Student: The target is a UPAR/Ly6 domain-containing protein from Lymnaeoidea: MFMCLALFLTGLLVANGQHHWVHQCPACSDPYDHTTCTHVQDCHNTHEICLFKLDLALNNRVDYYCTNYHQCQNYASFPCDFDAKEDCYFCCLDVPSCNQQREALFMGILHG

The starting binder is an antibody Fv: VH: QVQLVETGGGLVQPGGSLRLSCEASEIISSSSAFTWVRQAPGKGLEWVSLIIGEENGHLSDSLKGRFTVSRDNSKNTMNLEMNSLRAGDTAVYYCARLRKKPAIRLDVWGQGTTVTVSS VL: AIQLTQSPSSLSASVGDRVTITCQATHDTEVYVNWYQQKPGKAPKLLIYDIDKLQTGVPSRFSGSGFGTTFTFTISSLQPEDIATYFCHQYFNGREIFGPGTKVEIK

Predicted structure:
Amino acid sequence: MFMCLALFLTGLLVANGQHHWVHQCPACSDPYDHTTCTHVQDCHNTHEICLFKLDLALNNRVDYYCTNYHQCQNYASFPCDFDAKEDCYFCCLDVPSCNQQREALFMGILHG
Amino acid sequence: QVQLVETGGGLVQPGGSLRLSCEASEIISSSSAFTWVRQAPGKGLEWVSLIIGEENGHLSDSLKGRFTVSRDNSKNTMNLEMNSLRAGDTAVYYCARLRKKPAIRLDVWGQGTTVTVSS
Amino acid sequence: AIQLTQSPSSLSASVGDRVTITCQATHDTEVYVNWYQQKPGKAPKLLIYDIDKLQTGVPSRFSGSGFGTTFTFTISSLQPEDIATYFCHQYFNGREIFGPGTKVEIK
């Protein structure tokens, strides 16, 4: 009796993704086309931030990684030099803010 | 392969100044990062400074106010200006490149230049 | 401020022995650790980055592990050329920290 009730309450909490406390980041189906970053990937609950990698040397190849705040800040501490054709890193908190950041970056690249 | 060569070490009296240079064998990008690390005789490695591009210089807290880091991308060099030198600054000074791809690490090291502060 | 400690400070082992070195951070930043080898009279050389990844050209007898504030470096079968001091290292938002080093010698 109590085991069934405890499993039900635990199952209710687990069913909402609470064991993972899922944080999501974008995912790109074609890394050479930033407009295809319309999917999501689930992140470990210790990975509270998204790292956006923009590889200017590889035809503006894009990737997203789930990571923790301090690892993300370490990569973002390197300034992005768009003229140097080097990989650049940016931090964003959630899918909506990541999408907004990516679109703003590519608006600047395409028109700048 | 990138090679780093440090120059400018030597014997100096306490209170004196030295300027160390690190020259890279290939053109360095404006966003690349370089680190000074020193090692006193028989001691471990001690971080001195980091410079990212031409404007983002960082010094170890104990060295702020006495040392300055800069770089000249047109000469492919990074410089460490050391002032008010003390006996405790006696060390081999290494230049190293801090890479971010695939991970943040010091992947290339110079052979070092020796600074001796003695009366 | 974040500090790294290492244990032991020195060790002596026979050729073929398994050697383990521990690096401990005073603060859990969730930041990864790199490992460097310094042979006597030489500049340091990167062996392991991001806790457990081998730098190109590094023999597979070297490995790393860890999480949180405790990281380990292992030589699975000590060779004569592994006589060196080994350092752990972290990069944290424009600052770098080295452990004090572990000196490894052959008996």

Where do they meet?

Tutor: The light chain lies along the target's helical stretch from His70 to Ser77. The heavy chain surrounds target Phe78 and reaches the acidic Asp55, Asp81, Glu86 and Asp87. All structures and outcomes here are computed predictions, not laboratory measurements. Numbering is sequential along each chain, and residues given no chain label belong to the target.

Student: The first round tries light-chain Val31Gly and Asn93His. The valine rests on His70, and the asparagine's backbone hydrogen-bonds to Asn74. What happens?

Tutor: It scores level with the starting design, which remains our template, the best design so far. The histidine keeps the backbone bond and adds hydrogen bonds to His70 and Gln73, while glycine leaves His70. Gain and loss may cancel.

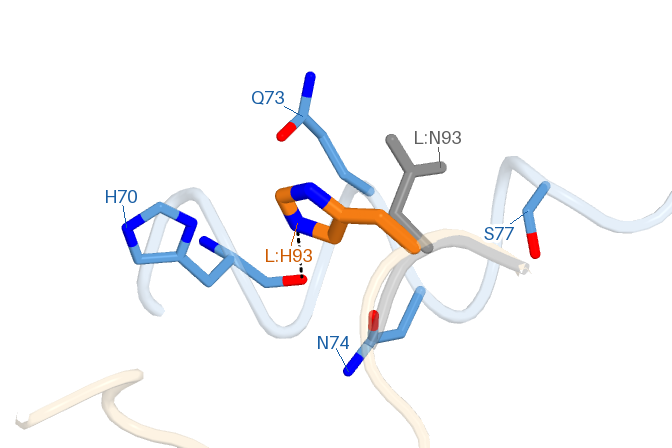
Light-chain Asn93His, old side chain gray and new orange, with target His70, Gln73 and Asn74 in blue. Only one of the repeated predictions is pictured each time, with dashes for its possible hydrogen bonds; some don't hold up in repeat predictions, and the text doesn't count them.

Student: What about heavy-chain Ser32Thr and Ile104Val with light-chain Val31Ile? The serine has no stable contact, the isoleucine touches Asn74, Tyr75 and Phe78, and the valine meets His70.

Tutor: That scores below the template. Light-chain Ile31 adds Gln71, but heavy-chain Val104 reaches only Phe78. The shorter side chain probably leaves a gap against the helix.

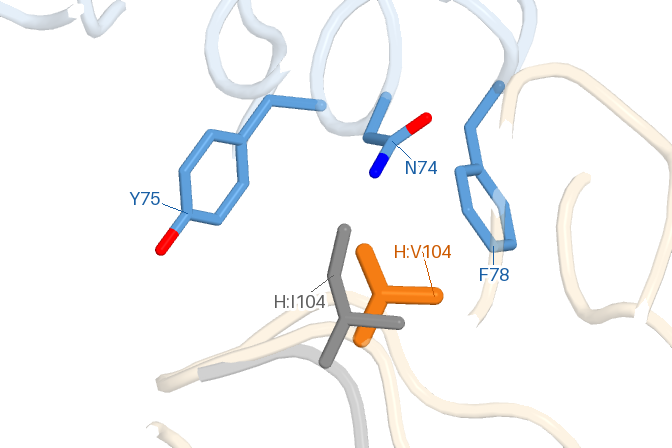
Heavy-chain Ile104Val beside target Asn74, Tyr75 and Phe78.

Student: Next come heavy-chain Ser31Gln and light-chain Tyr91Gln. The serine hydrogen-bonds to Glu86, and the tyrosine engages Asn74, Ser77 and Phe78.

Tutor: The pair is predicted to be severely damaging, and no reliable complex emerges. Losing the small hydroxyl group, the aromatic ring or both could be responsible.

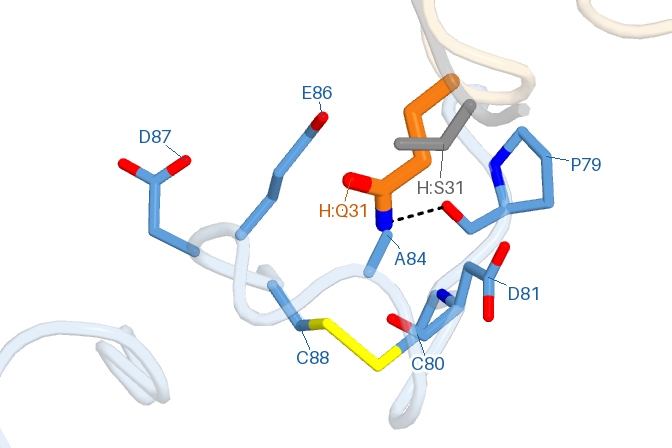
Heavy-chain Ser31Gln near target Asp81 and Glu86.

Student: And heavy-chain Ser29Val with light-chain Thr29Gln and Glu30Thr? The serine bonds to Glu86, the threonine grazes Asn68 and His70, and the glutamate contacts Asn68 near the similarly charged Glu48.

Tutor: These are expected to reduce affinity. The light chain sheds the repulsion and gains hydrogen bonds, including to His70, but the first heavy-chain loop loses its bonds to Asp81 and Glu86. That loss seems to weigh more.

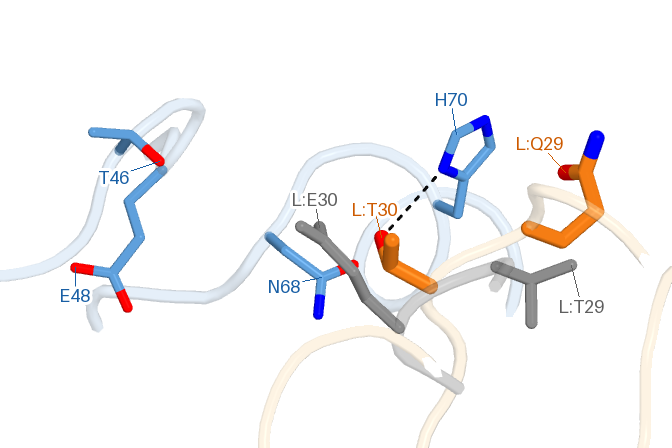
Light-chain Glu30Thr and Thr29Gln with target Glu48, Asn68 and His70.

Student: How do heavy-chain Ser29Arg and Asn56Met fare with light-chain Tyr32His? The original residues bond to Glu86, brush Pro79 and lean on Gln71, respectively.

Tutor: They are predicted to be tolerated, with no gain. Neither new heavy-chain residue holds the target, while the histidine hydrogen-bonds to Gln71. The bond from heavy-chain Ser29 therefore looks dispensable, or at least replaceable.

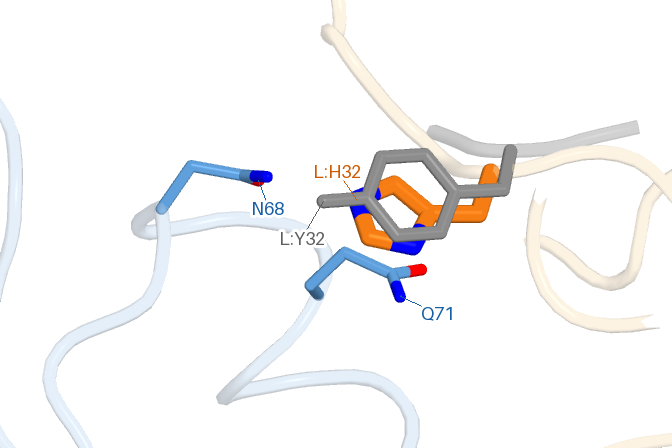
Light-chain Tyr32His beside target Asn68 and Gln71.

Student: What of heavy-chain Ser31Lys with light-chain Glu30Ser and Phe92Tyr? Those positions contact Glu86, Asn68 and His70, in that order.

Tutor: The design scores far below the template and cannot be placed with confidence. Lysine might seem suited to an acidic patch, but serine's short reach may matter more than charge. The light-chain mutations could also contribute.

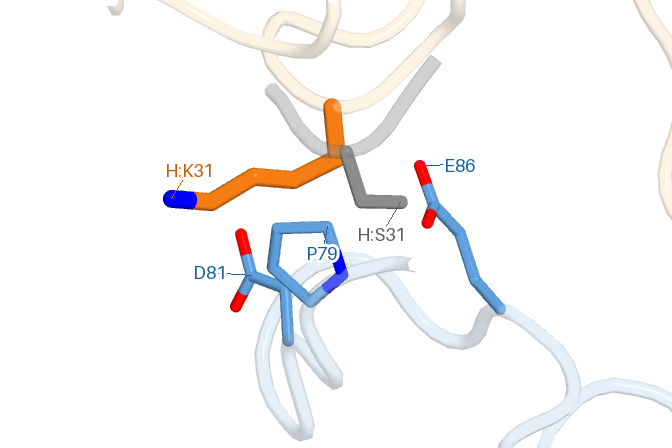
Heavy-chain Ser31Lys near target Pro79, Asp81 and Glu86.

Student: Another round combines heavy-chain Ser31Tyr and Ala103Leu with light-chain Thr29Leu. The serine bonds to Glu86, while the alanine only skims Tyr75, and the threonine Asn68 and His70.

Tutor: Affinity is expected to fall sharply, and the binding arrangement is uncertain. Every replacement is bulkier, so crowding is plausible, though there are no dependable contacts to confirm it.

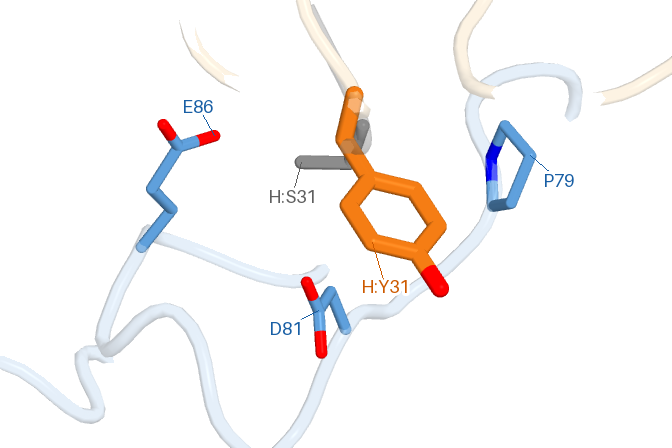
Heavy-chain Ser31Tyr with target Pro79, Asp81 and Glu86.

Student: Then heavy-chain Ser30Arg with light-chain Tyr32Pro and Gly94Ile? The serine hydrogen-bonds to Asp81, the tyrosine touches Gln71, and the glycine has no lasting partner.

Tutor: This is predicted to be advantageous, and all three mutations enter the template. Arginine forms salt bridges with Asp81 and Asp83, proline keeps the Gln71 contact, and isoleucine settles against Ser77. Both charge pairing and extra packing may help, but their effects cannot be separated.

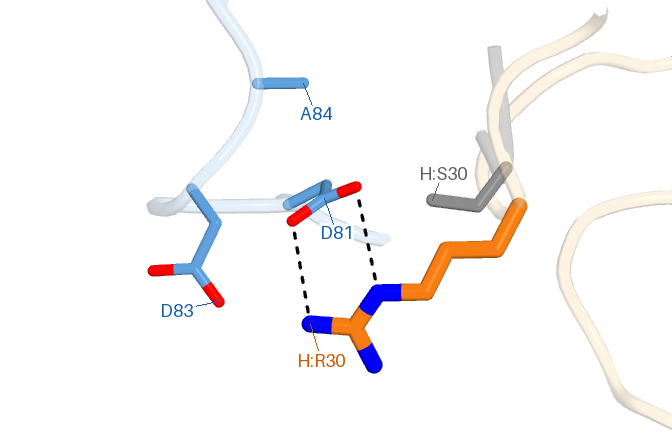
Heavy-chain Ser30Arg beside target Asp81, Asp83 and Ala84.

Student: On that template, what do heavy-chain Ile52Ala and light-chain Tyr91Phe and Phe92Tyr do? The isoleucine covers Phe78 and Pro79, the tyrosine bonds to Asn74 and Ser77, and the phenylalanine meets His70.

Tutor: They score far below it. Light-chain Tyr92 gains a hydrogen bond to His70, but alanine cannot reach Phe78, and light-chain Phe91 lacks the hydroxyl for Ser77. Either loss could be costly.

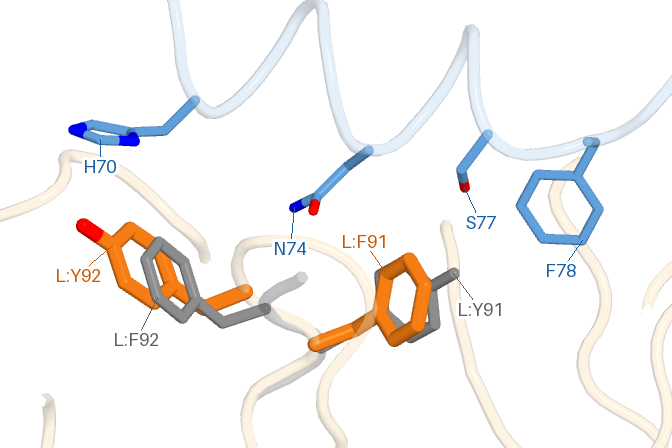
Light-chain Tyr91Phe and Phe92Tyr with target His70, Asn74 and Ser77.

Student: What about heavy-chain Ile52Leu, at that Phe78 and Pro79 contact, plus light-chain Thr29Asn, on the fringe of Asn68 and His70?

Tutor: The pair is expected to enhance affinity and is carried forward into the template. Leucine keeps both contacts, asparagine has no steady partner, and light-chain Tyr91 regains its packing against Phe78. Light-chain Glu30 also no longer sits close to Glu48. A better hydrophobic fit or less repulsion may explain the gain.

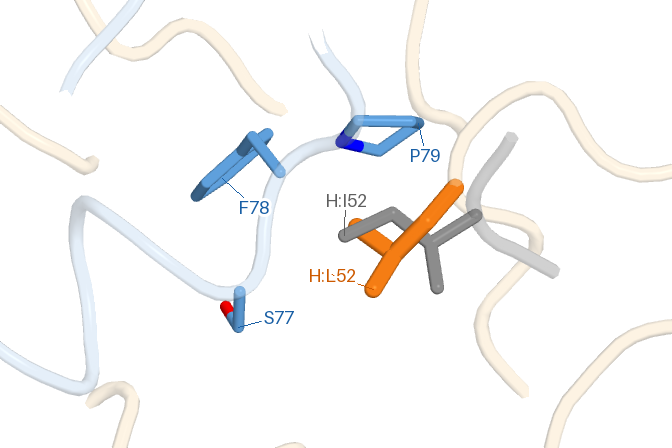
Heavy-chain Ile52Leu beside target Ser77, Phe78 and Pro79.

Student: Now heavy-chain Lys100Thr and Ile104Met. The lysine lies along Tyr75, Phe78, Asp87 and Tyr89, bonding to Asp87's backbone. The isoleucine touches Asn74, Tyr75 and Phe78.

Tutor: The prediction is strongly damaging. Methionine keeps the same partners, but threonine retains only Phe78. Lysine's long carbon chain probably supplies useful packing against the aromatic rings, though methionine may also fit less well.

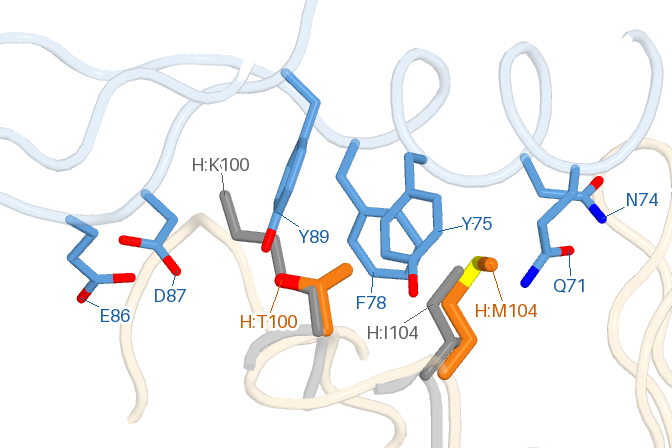
Heavy-chain Lys100Thr and Ile104Met among target Tyr75, Phe78, Asp87 and Tyr89.

Student: And heavy-chain Ile104Trp, facing Asn74, Tyr75 and Phe78, with light-chain Asp28His, which has no regular contact?

Tutor: It scores far below the template. Tryptophan keeps those neighbours and bonds to Asn74's backbone, while histidine stays unengaged. Heavy-chain Lys101 switches its salt bridge from Asp55 to Asp87, suggesting that the large ring displaces the loop.

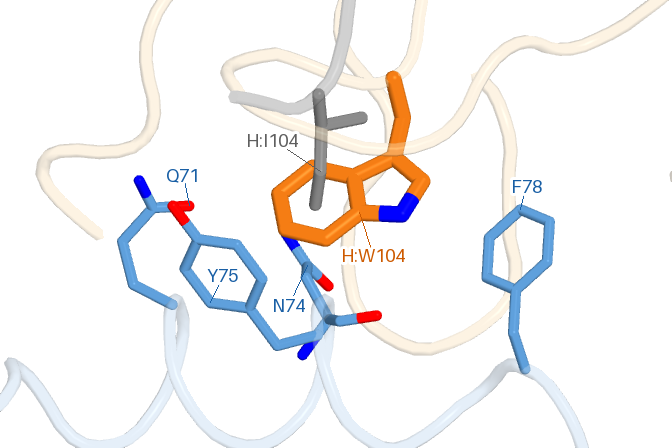
Heavy-chain Ile104Trp with target Asn74, Tyr75 and Phe78.

Student: Suppose heavy-chain Ser31Arg, Leu98Phe and Ile104Leu come together. The serine bonds to Glu86, the leucine meets Phe78, and the isoleucine spans Asn74, Tyr75 and Phe78.

Tutor: Reduced affinity is expected. Arginine trades the Glu86 hydrogen bond for packing and a salt bridge to Asp81, so a long residue can be accommodated there. The other replacements keep their partners, and the contacts do not clearly explain the decline.

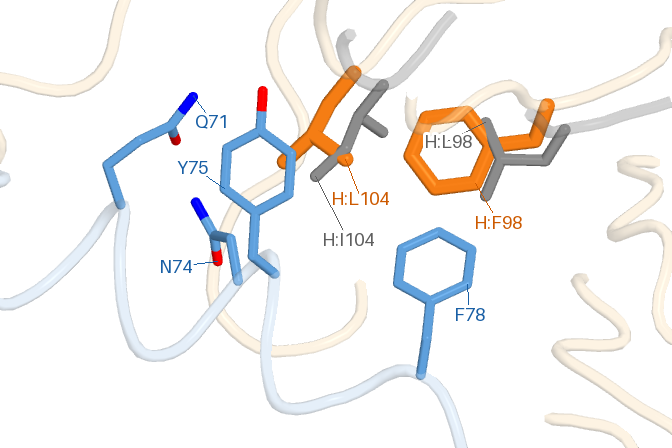
Heavy-chain Ile104Leu and Leu98Phe near target Asn74, Tyr75 and Phe78.

Student: What if heavy-chain Leu98Phe accompanies heavy-chain Leu52Val? Both leucines touch Phe78, and the latter also touches Pro79.

Tutor: That is predicted to be very damaging. Phenylalanine stays on Phe78, but valine keeps only Pro79, and heavy-chain Ala33 loses Phe78 too. As with alanine earlier, shortening heavy-chain position 52 seems to loosen the pocket around that ring.

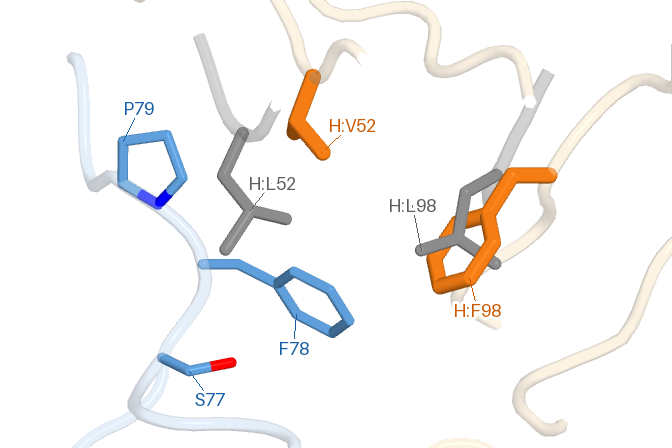
Heavy-chain Leu52Val and Leu98Phe around target Phe78 and Pro79.

Student: How about heavy-chain Lys101Pro and Pro102Gly with light-chain Val31Ala? The lysine pairs with Asp55 and touches Asp87, the proline grazes Tyr75, and the valine meets His70.

Tutor: A large drop in affinity is predicted. The Asp55 salt bridge disappears, glycine makes only glancing contacts, and alanine falls short of His70. Moving a proline and introducing a flexible glycine may also unsettle the loop.

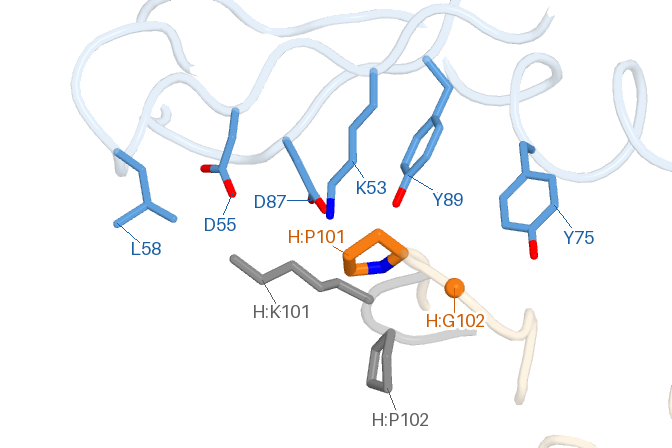
Heavy-chain Lys101Pro and Pro102Gly with target Asp55, Tyr75 and Asp87.

Student: Consider heavy-chain Arg30His and Lys101Asn with light-chain Phe92Asn. The originals make salt bridges to Asp81 and Asp55, and a contact with His70.

Tutor: This scores about even with the template, which stays. Histidine hydrogen-bonds to Asp81, while both asparagines hardly engage the target. The Asp55 bridge thus appears optional, and its loss alone probably does not explain the previous round.

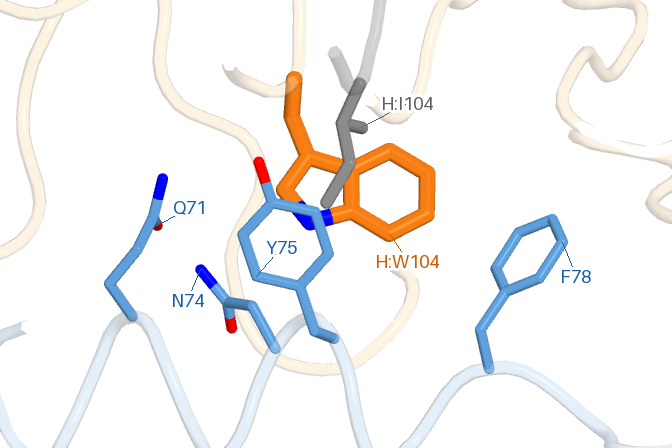
Heavy-chain Ile104Trp beside target Gln71, Asn74, Tyr75 and Phe78.

Student: Between those two rounds comes the combination of heavy-chain Ser31Asp, Leu52Pro and Ile104Trp. The serine bonds to Glu86, and the other two flank Phe78. How does it fare?

Tutor: It scores far below the same template, with no trustworthy placement. Aspartate may repel Glu86, proline may distort the backbone, and tryptophan may crowd the helix. Unlike the round with heavy-chain Lys101Asn, this one alters the pocket around Phe78 directly.

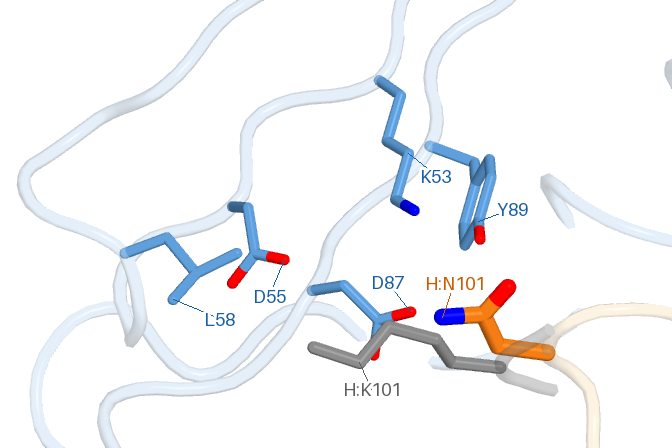
Heavy-chain Lys101Asn near target Lys53, Asp55, Asp87 and Tyr89.

Student: And heavy-chain Lys100Pro with light-chain Phe92Thr? The lysine contacts Tyr75, Phe78, Asp87 and Tyr89, and the phenylalanine rests on His70.

Tutor: They are predicted to be tolerated, leaving the template unchanged. Threonine hydrogen-bonds to Asn74. Proline gives up Asp87 but keeps the aromatic contacts, whereas heavy-chain Thr100 keeps only Phe78. Packing probably matters more here than positive charge.

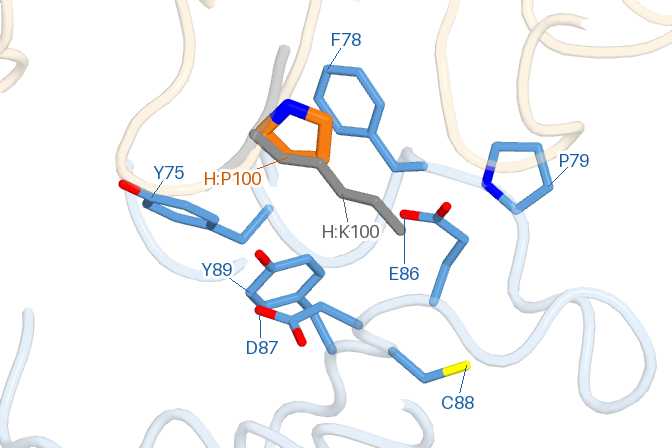
Heavy-chain Lys100Pro among target Tyr75, Phe78 and Tyr89.

Student: Which design is best overall?

Tutor: The one carrying heavy-chain Ser30Arg and Ile52Leu with light-chain Thr29Asn, Tyr32Pro and Gly94Ile. It scores far above the start, and its interface is predicted with moderate confidence: VH: QVQLVETGGGLVQPGGSLRLSCEASEIISRSSAFTWVRQAPGKGLEWVSLILGEENGHLSDSLKGRFTVSRDNSKNTMNLEMNSLRAGDTAVYYCARLRKKPAIRLDVWGQGTTVTVSS VL: AIQLTQSPSSLSASVGDRVTITCQATHDNEVPVNWYQQKPGKAPKLLIYDIDKLQTGVPSRFSGSGFGTTFTFTISSLQPEDIATYFCHQYFNIREIFGPGTKVEIK

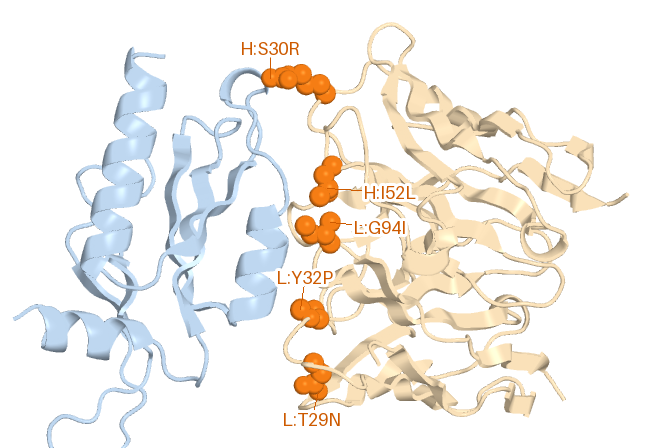
The final complex, with the target pale blue, the binder pale orange and side chains that differ from the start as orange spheres.

Student: So what does this target want from a binder?

Tutor: The predictions favor a close hydrophobic fit around Phe78, built from heavy-chain Ala33, Leu52, Leu98 and Ile104 and light-chain Tyr91, whose hydroxyl also reaches Ser77. Heavy-chain position 100 should cover Tyr75 and Tyr89 as well, as lysine or proline does. At the acidic edge, they favor heavy-chain Arg30 facing Asp81 and heavy-chain Ser31 bonding to Glu86. Heavy-chain position 101 and light-chain positions 32 and 92 allow more variety.

They argue against shortening heavy-chain Leu52, replacing heavy-chain Ser31 or Ile104 or light-chain Tyr91, and shifting heavy-chain Pro102 along its loop. Since every round combines mutations, each of these preferences remains an inference.